# Sequence changes in a minibinder against a Rhodospirillales pyrophosphokinase

The binder covers a patch of helix, strand and loop on 2-amino-4-hydroxy-6-hydroxymethyldihydropteridine pyrophosphokinase from Rhodospirillales, a surface that mixes charged and nonpolar side chains. All structures and binding effects here are computed estimates that await experimental confirmation.

Target sequence: MIYLAIGSNLPTIEYGGARDNCEAALEQLERVGISVLKRSRWYITAPLPASEQPDYVNGAAACRSDLSPHDLLRACQEIELIMGRARSSDRNAARTIDIDIVDWDGVRISGPELEIPHPRLAERLFVLNPLRDIAPHWRHPVTGISIDDLLAALGDSQEISLYT

Starting binder, 78 residues: MKYTIKIFQIDMSELSDEEIDNLSVKDEDTGKIFKVEEESIESLKELKEKGKKVLITIDYDENEAYGLYNGKKYYFKQ

Folding the sequences together gives this model.
């Protein structure tokens, strides 16, 4: 099982608002042969670290693919490019769409271009909350720590709510 | 190999008060040793009494280490 995090905080001309961009990203994954088996609810989240950027819409998807890990990364990057992601030297700059590889069952990679599991997933409610929706029994693959224990460590430290 | 953070869990209820007084963690990947700061000890003992688990975090980008519970950081020092 592949777990992807999806986020947007800017509108697009082609797709609409941040939630519409996230929905479109799921459709683009299907079009390139990445099967979306489960999807989370959508969440509204404050930027992390705090900034003047708009709030994000965040979610997660459980996927299956025959791609290699690096080819999956390239496919995600191509979708981000097609959907008009601005490439900026500021890693915290507002983005049209972000697709991150959170985890991939049975895969461990530590490289300059790709790290699986995502190196900061345990710090981020905007990853962990959607991940719990689609994989409530998921455990951190390096440490064995449950998703509920990771959430308990973060508590209410980050602004997050369901998109209604 | 590139770590942004390294995490592991300690069940505080499995430690004695003396073990908490002298709590240290070793990062096997770097050889660095982080010892609990004096200011963190009383709070960690309270978490022990409540049966809480603490997520020990080593942040390589910020070069710091802390225990994390309910959004609070309990710092360690090298």
């Amino acid at each position: 099982m592949i777990y992807l995090a999806i986020g947007s905080n800017l509108p697009t001309i082609e797709y609409g608002g941040a939630r519409d961009n996230c929905e479109a990203a799921l459709e683009q994954l299907e079009r390139v042969g990445i099967s979306v088996l489960k999807r989370s609810r959508w969440y509204i989240t404050a930027p992390l670290p705090a900034s003047e950027q708009p709030d994000y819409v965040n979610g997660a998807a459980a996927c299956r693919s025959d791609l290699s890990p690096h080819d999956l990364l390239r496919a995600c990057q191509e979708i981000e490019l097609i959907m008009g992601r601005a490439r900026s030297s500021d890693r915290n700059a507002a983005r049209t769409i972000d697709i991150d590889i959170v985890d991939w069952d049975g895969v461990r990679i530590s490289g300059p271009e790709l790290e699986i599991p995502h190196p900061r997933l345990a710090e981020r409610l905007f990853v962990l909350n959607p991940l719990r929706d689609i994989a409530p029994h998921w455990r951190h693959p390096v440490t064995g720590i449950s998703i509920d224990d990771l959430l308990a460590a973060l508590g209410d430290s980050q602004e997050i709510s369901l998109y209604t | 190999m590139k770590y942004t953070i390294k995490i592991f869990q300690i069940d505080m209820s499995e430690l004695s008060d003396e073990e908490i007084d002298n709590l240290s963690v070793k990062d096997e990947d770097t050889g660095k040793i982080f010892k609990v700061e004096e200011e963190s000890i009383e709070s960690l003992k309270e978490l022990k009494e409540k049966g809480k688990k603490v997520l020990i975090t080593i942040d390589y980008d910020e070069n710091e280490a802390y225990g994390l519970y309910n959004g609070k950081k309990y710092y360690f020092k090298q």

One side of the patch holds the target's Pro119, Arg120 and Glu123. From there it runs past His140, Thr143 and Ile145 to a helix bearing Asp149, Leu150, Ala152, Ala153 and Leu154. Each step alters the parent sequence, meaning the best design up to that point.

## Step 1: D59E + L68N

Modeling suggests that D59E + L68N costs the binder affinity. In the parent, Asp59 on strand 4 forms a salt bridge with the target's Arg120, and Leu68 on strand 5 rests against its Ala153. The variant has no reliable docked position. Either the longer acid or the polar replacement for leucine could be responsible.

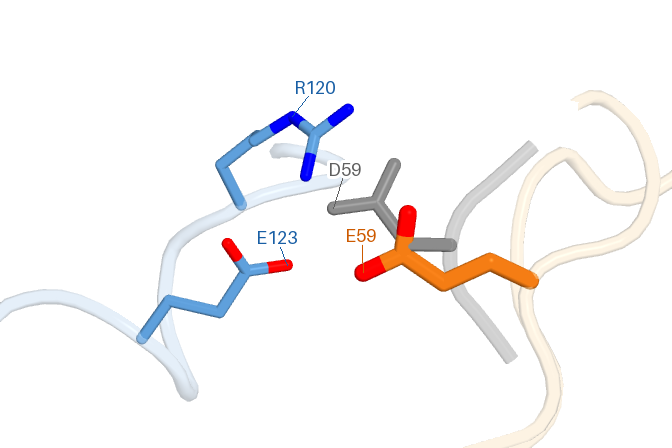
D59E near the target's Arg120 and Glu123, with the old side chain gray, the new one orange and target residues blue. Only one of the repeated predictions is pictured each time, with dashes for its possible hydrogen bonds; only those that persist from model to model count as bonds in the text.

## Step 2: Y69G

With Y69G, predicted binding weakens. The binder's Tyr69, on strand 5, only grazes the target's Ala152 and Ala153, yet glycine leaves the binding arrangement uncertain. The tyrosine may matter more for supporting its own strand than for touching the target.

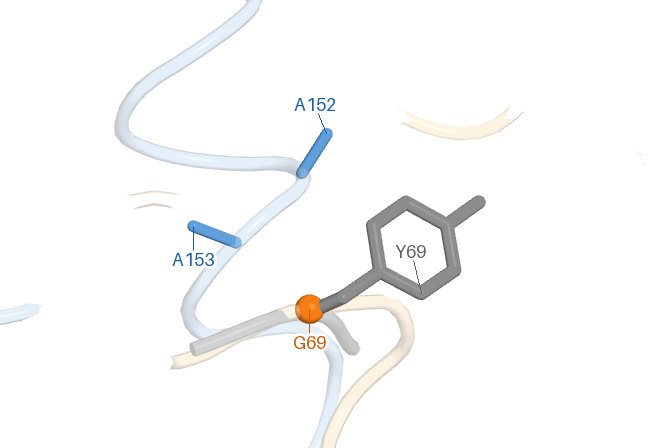
Y69G beside the target's Ala152 and Ala153.

## Step 3: I7L + E62K

The binder bearing I7L + E62K is expected to stick better than the parent sequence, and both changes carry forward. On strand 1, Ile7 packs against the target's His140 and Thr143, whereas Leu7 only brushes these and Ala122. Loop residue Glu62 has no stable contact, and Lys62 puts a like charge near the target's Arg120.

Neither difference explains the gain. A small repositioning might: the binder's Thr4 acquires a hydrogen bond to Glu115 and stops packing on Arg120, while its Ile5 leaves Glu123.

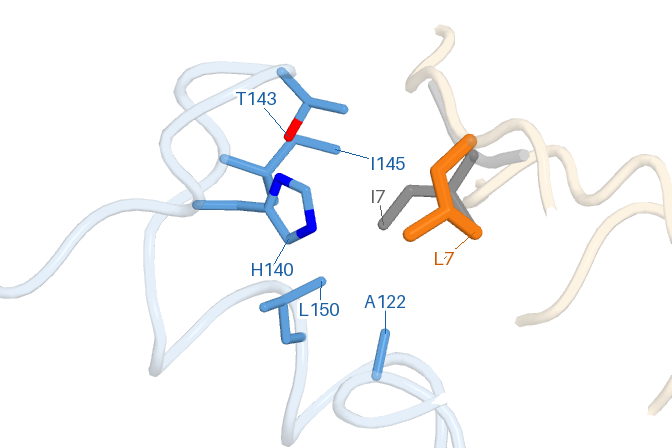
I7L among the target's Ala122, His140 and Thr143.

## Step 4: N70S

The modeled interface with N70S is about as good as the parent's, so Asn70 stays. Both versions of this binder loop residue hydrogen-bond to the target's Ala152 and Ala153, backbone to backbone, which probably explains why another small polar side chain serves.

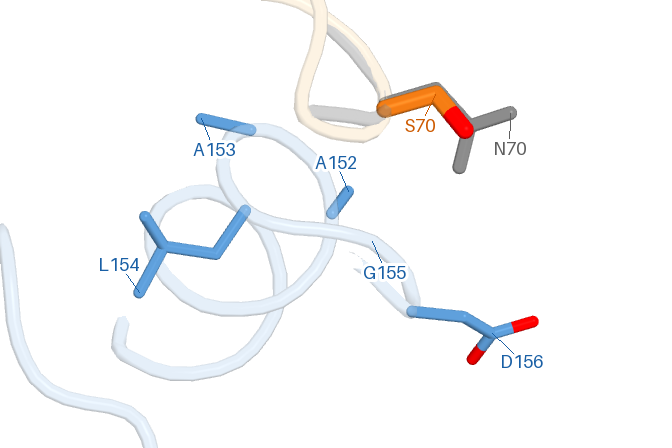
N70S alongside the target's Ala152, Ala153 and Leu154.

## Step 5: Q9R + N70L

Against the parent sequence, Q9R + N70L is computed to bind far worse. Gln9, on strand 1, packs on the target's Ile145 and hydrogen-bonds to Asp149, but the variant finds no convincing placement. Arginine may be too long despite its complementary charge, or leucine may disfavor the loop shape behind Asn70's backbone bonds.

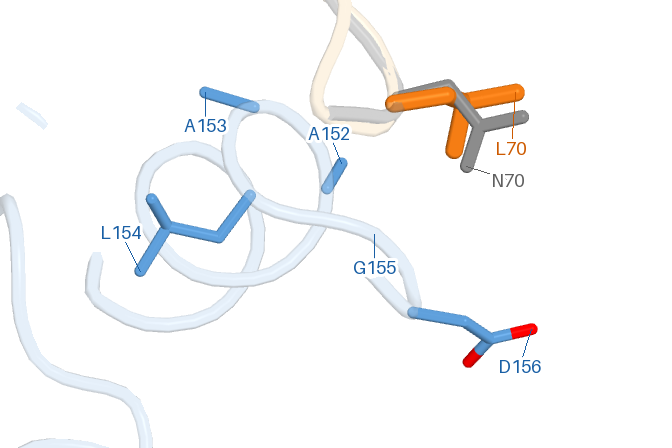
N70L near the target's Ala152, Ala153 and Leu154.

## Step 6: F8L + K53Q

As for F8L + K53Q, the predicted grip is much looser. The parent's Phe8, on strand 1, just reaches the target's Ile145, while Lys53 on strand 4 forms a salt bridge with Asp149. No dependable complex emerges. Removing the positive charge is a plausible cause, though shrinking Phe8 could also disturb the binder's fold.

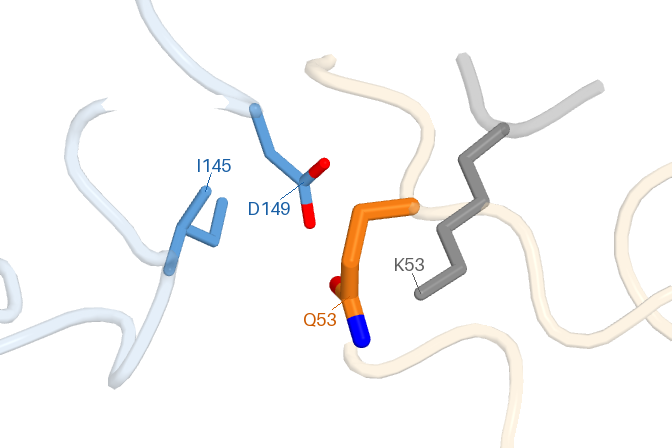
K53Q facing the target's Ile145 and Asp149.

## Step 7: M1T + I5K

Modeling points to a large loss of affinity with M1T + I5K. The parent's terminal Met1 lies against the target's Ser110, and Ile5 on strand 1 against Arg120. The variant's docking is unresolved. Lysine beside arginine invites repulsion, but the loss of methionine may contribute too.

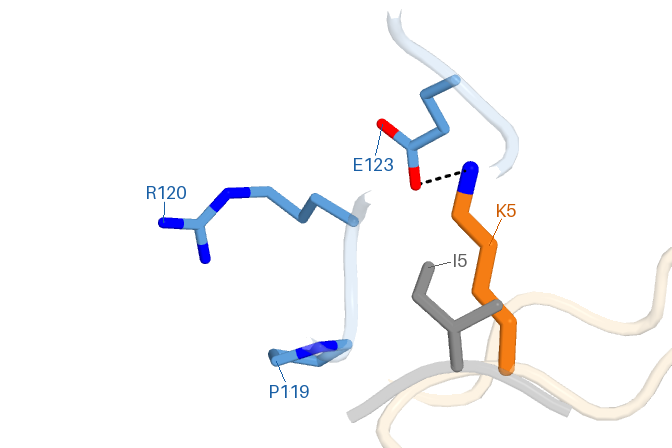
I5K next to the target's Pro119, Arg120 and Glu123.

## Step 8: E14K + A65I

With E14K + A65I, computed binding improves, and both changes enter the parent sequence. Neither loop position 14 nor strand 5 position 65 touches the target consistently, before or after, so contacts offer no explanation. Isoleucine favors strands and might steady the binder's sheet, while the lysine alters overall charge.

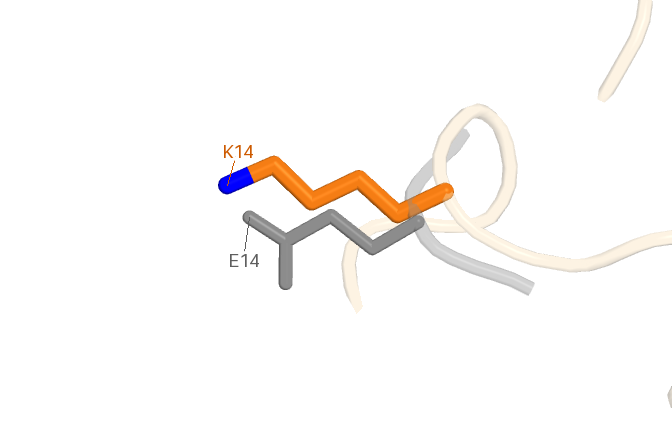
E14K, with no target residue close enough to be drawn.

## Step 9: L68D + N70K

The binder carrying L68D + N70K is predicted to hold far less well than its parent. These positions supply packing on the target's Ala153 and backbone bonds to Ala152 and Ala153, and the variant lacks a credible binding mode. Aspartate is a poor partner for alanine's methyl group, although Lys70 could also unsettle the loop.

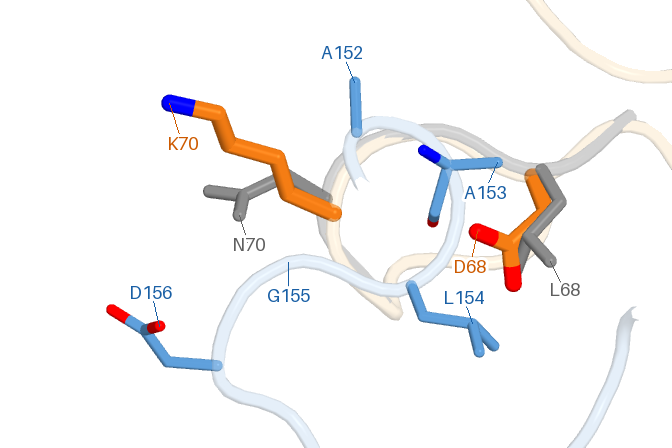
L68D + N70K laid onto the earlier design's pose, near the target's Ala152, Ala153 and Leu154.

## Step 10: K53N + K62F

For K53N + K62F, the predicted interface is much poorer. Asn53 scarcely reaches the target's Asp149, so the salt bridge disappears. The binder's Gln9 also loses its hydrogen bond to Asp149, and its Leu55 comes away from Leu150.

Phe62 replaces a like-charge approach with packing on the target's Arg120, and Ile5 regains Glu123, without rescuing the design. Together with step 6, this suggests that Lys53 matters, though it is never changed alone.

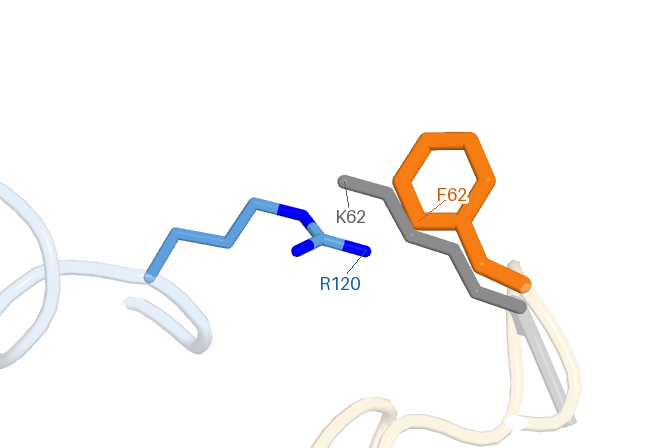
K62F beside the target's Arg120.

## Step 11: L68G

Compared with the parent sequence, L68G is computed to be far worse. Glycine removes the side chain that covers the target's Ala153, and no trustworthy docking remains. This single change shows that the model depends on Leu68, probably for both nonpolar contact and strand stability. The asparagine and aspartate variants fit that reading.

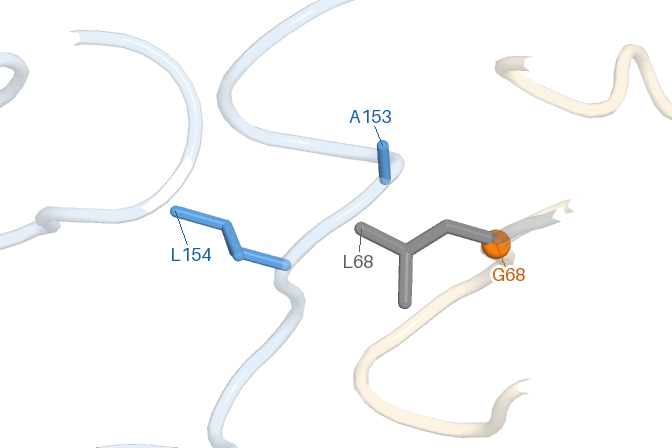
L68G laid onto the earlier design's pose, by the target's Ala153 and Leu154.

## Step 12: L55F

In the case of L55F, the binder is expected to bind much more loosely. Leu55, on strand 4, nestles against the target's Leu150 and Ala153. With phenylalanine the complex is poorly defined, likely because a broad, rigid ring does not fit that space.

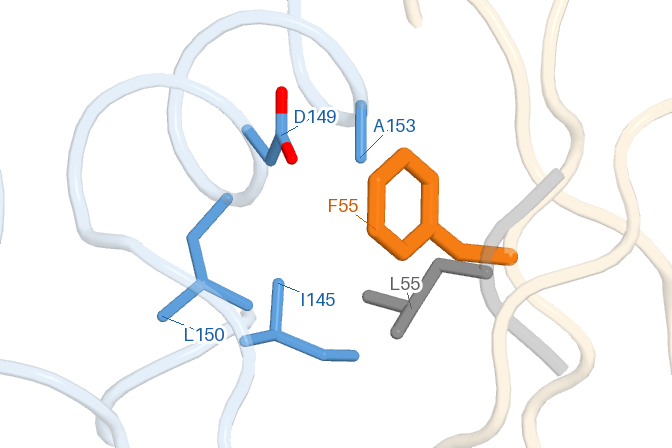
L55F amid the target's Ile145, Asp149, Leu150 and Ala153.

## Step 13: L55I + D61A

Modeling indicates that affinity is roughly retained with L55I + D61A, and the parent is kept. Ile55 preserves packing on the target's Leu150 and Ala153 and adds Ile145, consistent with a space suited to leucine-sized side chains. In the loop, Ala61 gives up Asp61's salt bridge to the target's Arg120 for a glancing contact. That bridge may be dispensable, or the two changes may offset each other.

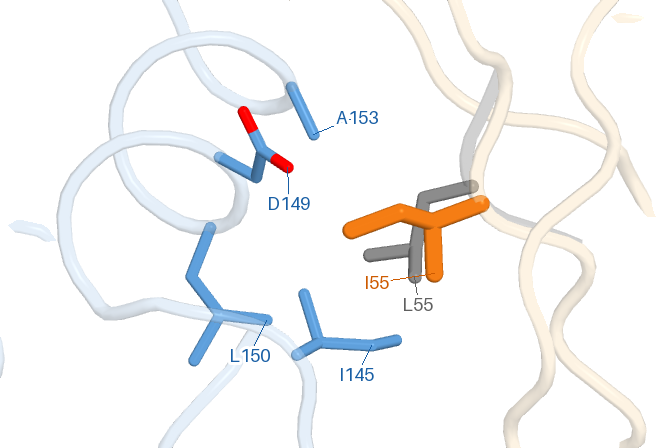
L55I amid the target's Ile145, Asp149, Leu150 and Ala153.

## Step 14: G71F

With G71F, modeled binding weakens sharply. The binder's Gly71 makes backbone hydrogen bonds from its loop to the target's Ala153 and Leu154, and the variant cannot be placed with confidence. Such a close approach probably leaves no room for a ring, and the loop may need backbone angles that glycine adopts most easily.

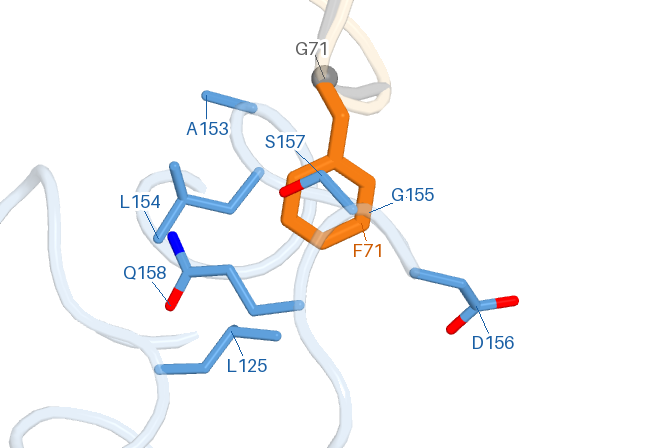
G71F laid onto the earlier design's pose, by the target's Ala153, Leu154, Gly155 and Asp156.

## Step 15: I5V + L7M

The binder with I5V + L7M should stick about as well as the parent sequence, by prediction, and neither change is adopted. Val5 trades isoleucine's packing on the target's Arg120 for light contact with Pro119, Arg120 and Glu123. Flexible Met7 lies more fully against Ala122, His140 and Thr143 than leucine does, while the binder's Leu55 loses Leu150. These gains and losses may cancel.

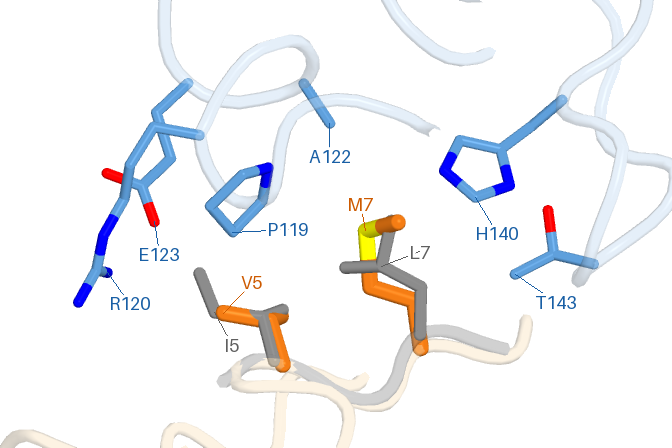
I5V + L7M near the target's Pro119, Arg120, Ala122, Glu123, His140 and Thr143.

## Step 16: D61E

The computed interface with D61E is better than the parent's, and the change is kept. Both acids form a salt bridge with the target's Arg120. Glutamate's extra methylene may let the binder's loop make that pairing with less strain.

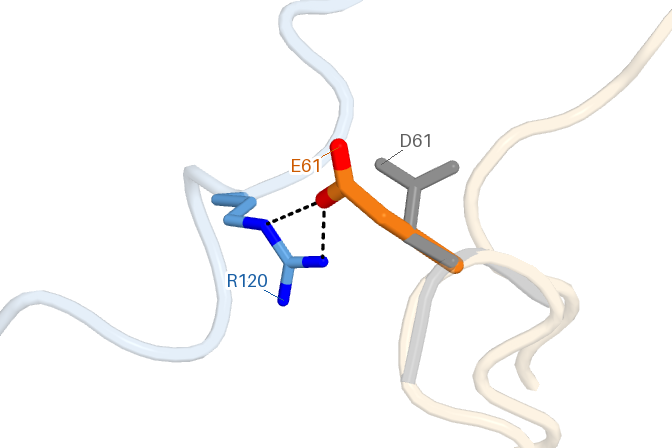
D61E opposite the target's Arg120.

## Step 17: Q9L

Relative to the parent sequence, Q9L is predicted to bind better, and it is retained. The binder's Leu9 packs on the target's Ile145 and Asp149, as glutamine does, but cannot hydrogen-bond to Asp149. A nonpolar neighbor for Ile145 seems worth more than that bond, perhaps because the binder's Lys53 already partners the acid.

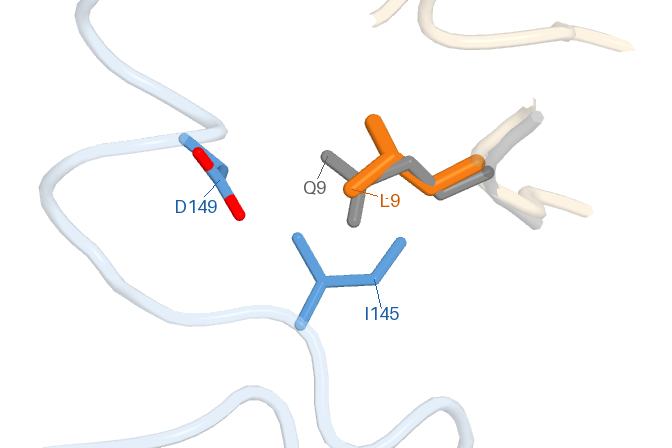
Q9L against the target's Ile145 and Asp149.

## The resulting design

The best design carries I7L + Q9L + E14K + D61E + E62K + A65I. It is predicted to bind far better than the starting binder, with a confidently modeled interface.

Final sequence: MKYTIKLFLIDMSKLSDEEIDNLSVKDEDTGKIFKVEEESIESLKELKEKGKKVLITIDYEKNEIYGLYNGKKYYFKQ

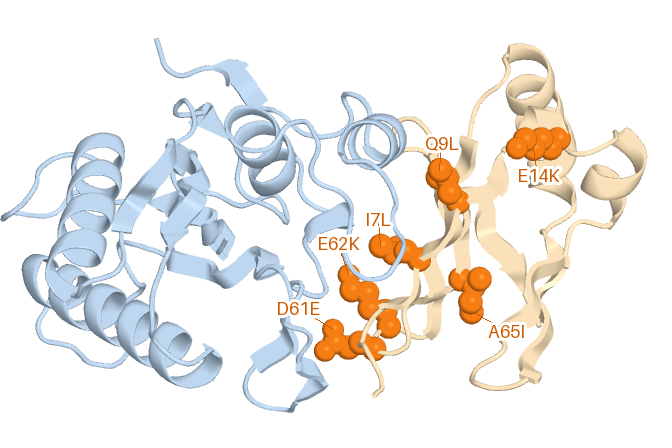
The final complex, with the target pale blue, the binder pale orange and side chains that differ from the start as orange spheres.

## What this target wants from a binder

The predictions favor medium-sized aliphatic side chains against the target's Ile145, Leu150 and Ala153: leucine at binder positions 9 and 68, and leucine or perhaps isoleucine at 55. Beside these, Asn70 or Ser70, followed by Gly71, bonds to the target backbone from Ala152 to Leu154.

They also favor complementary charges, with Lys53 facing the target's Asp149, and Asp59 and Glu61 facing Arg120. The evidence for positions 53 and 59 comes only from paired changes. At the binder's N-terminus, Ile5 packs on Arg120, Tyr3 lies against Ser110 and Glu115, and Thr4 hydrogen-bonds to Glu115, although Tyr3 and Thr4 are never varied.

The clearest things to avoid in the models are phenylalanine at 55 or 71 and glycine at 68 or 69. Polar residues at 68, a neutral residue at 53, lysine at 5, arginine at 9, and leucine or lysine at 70 are also suspect, but each appears only alongside another change.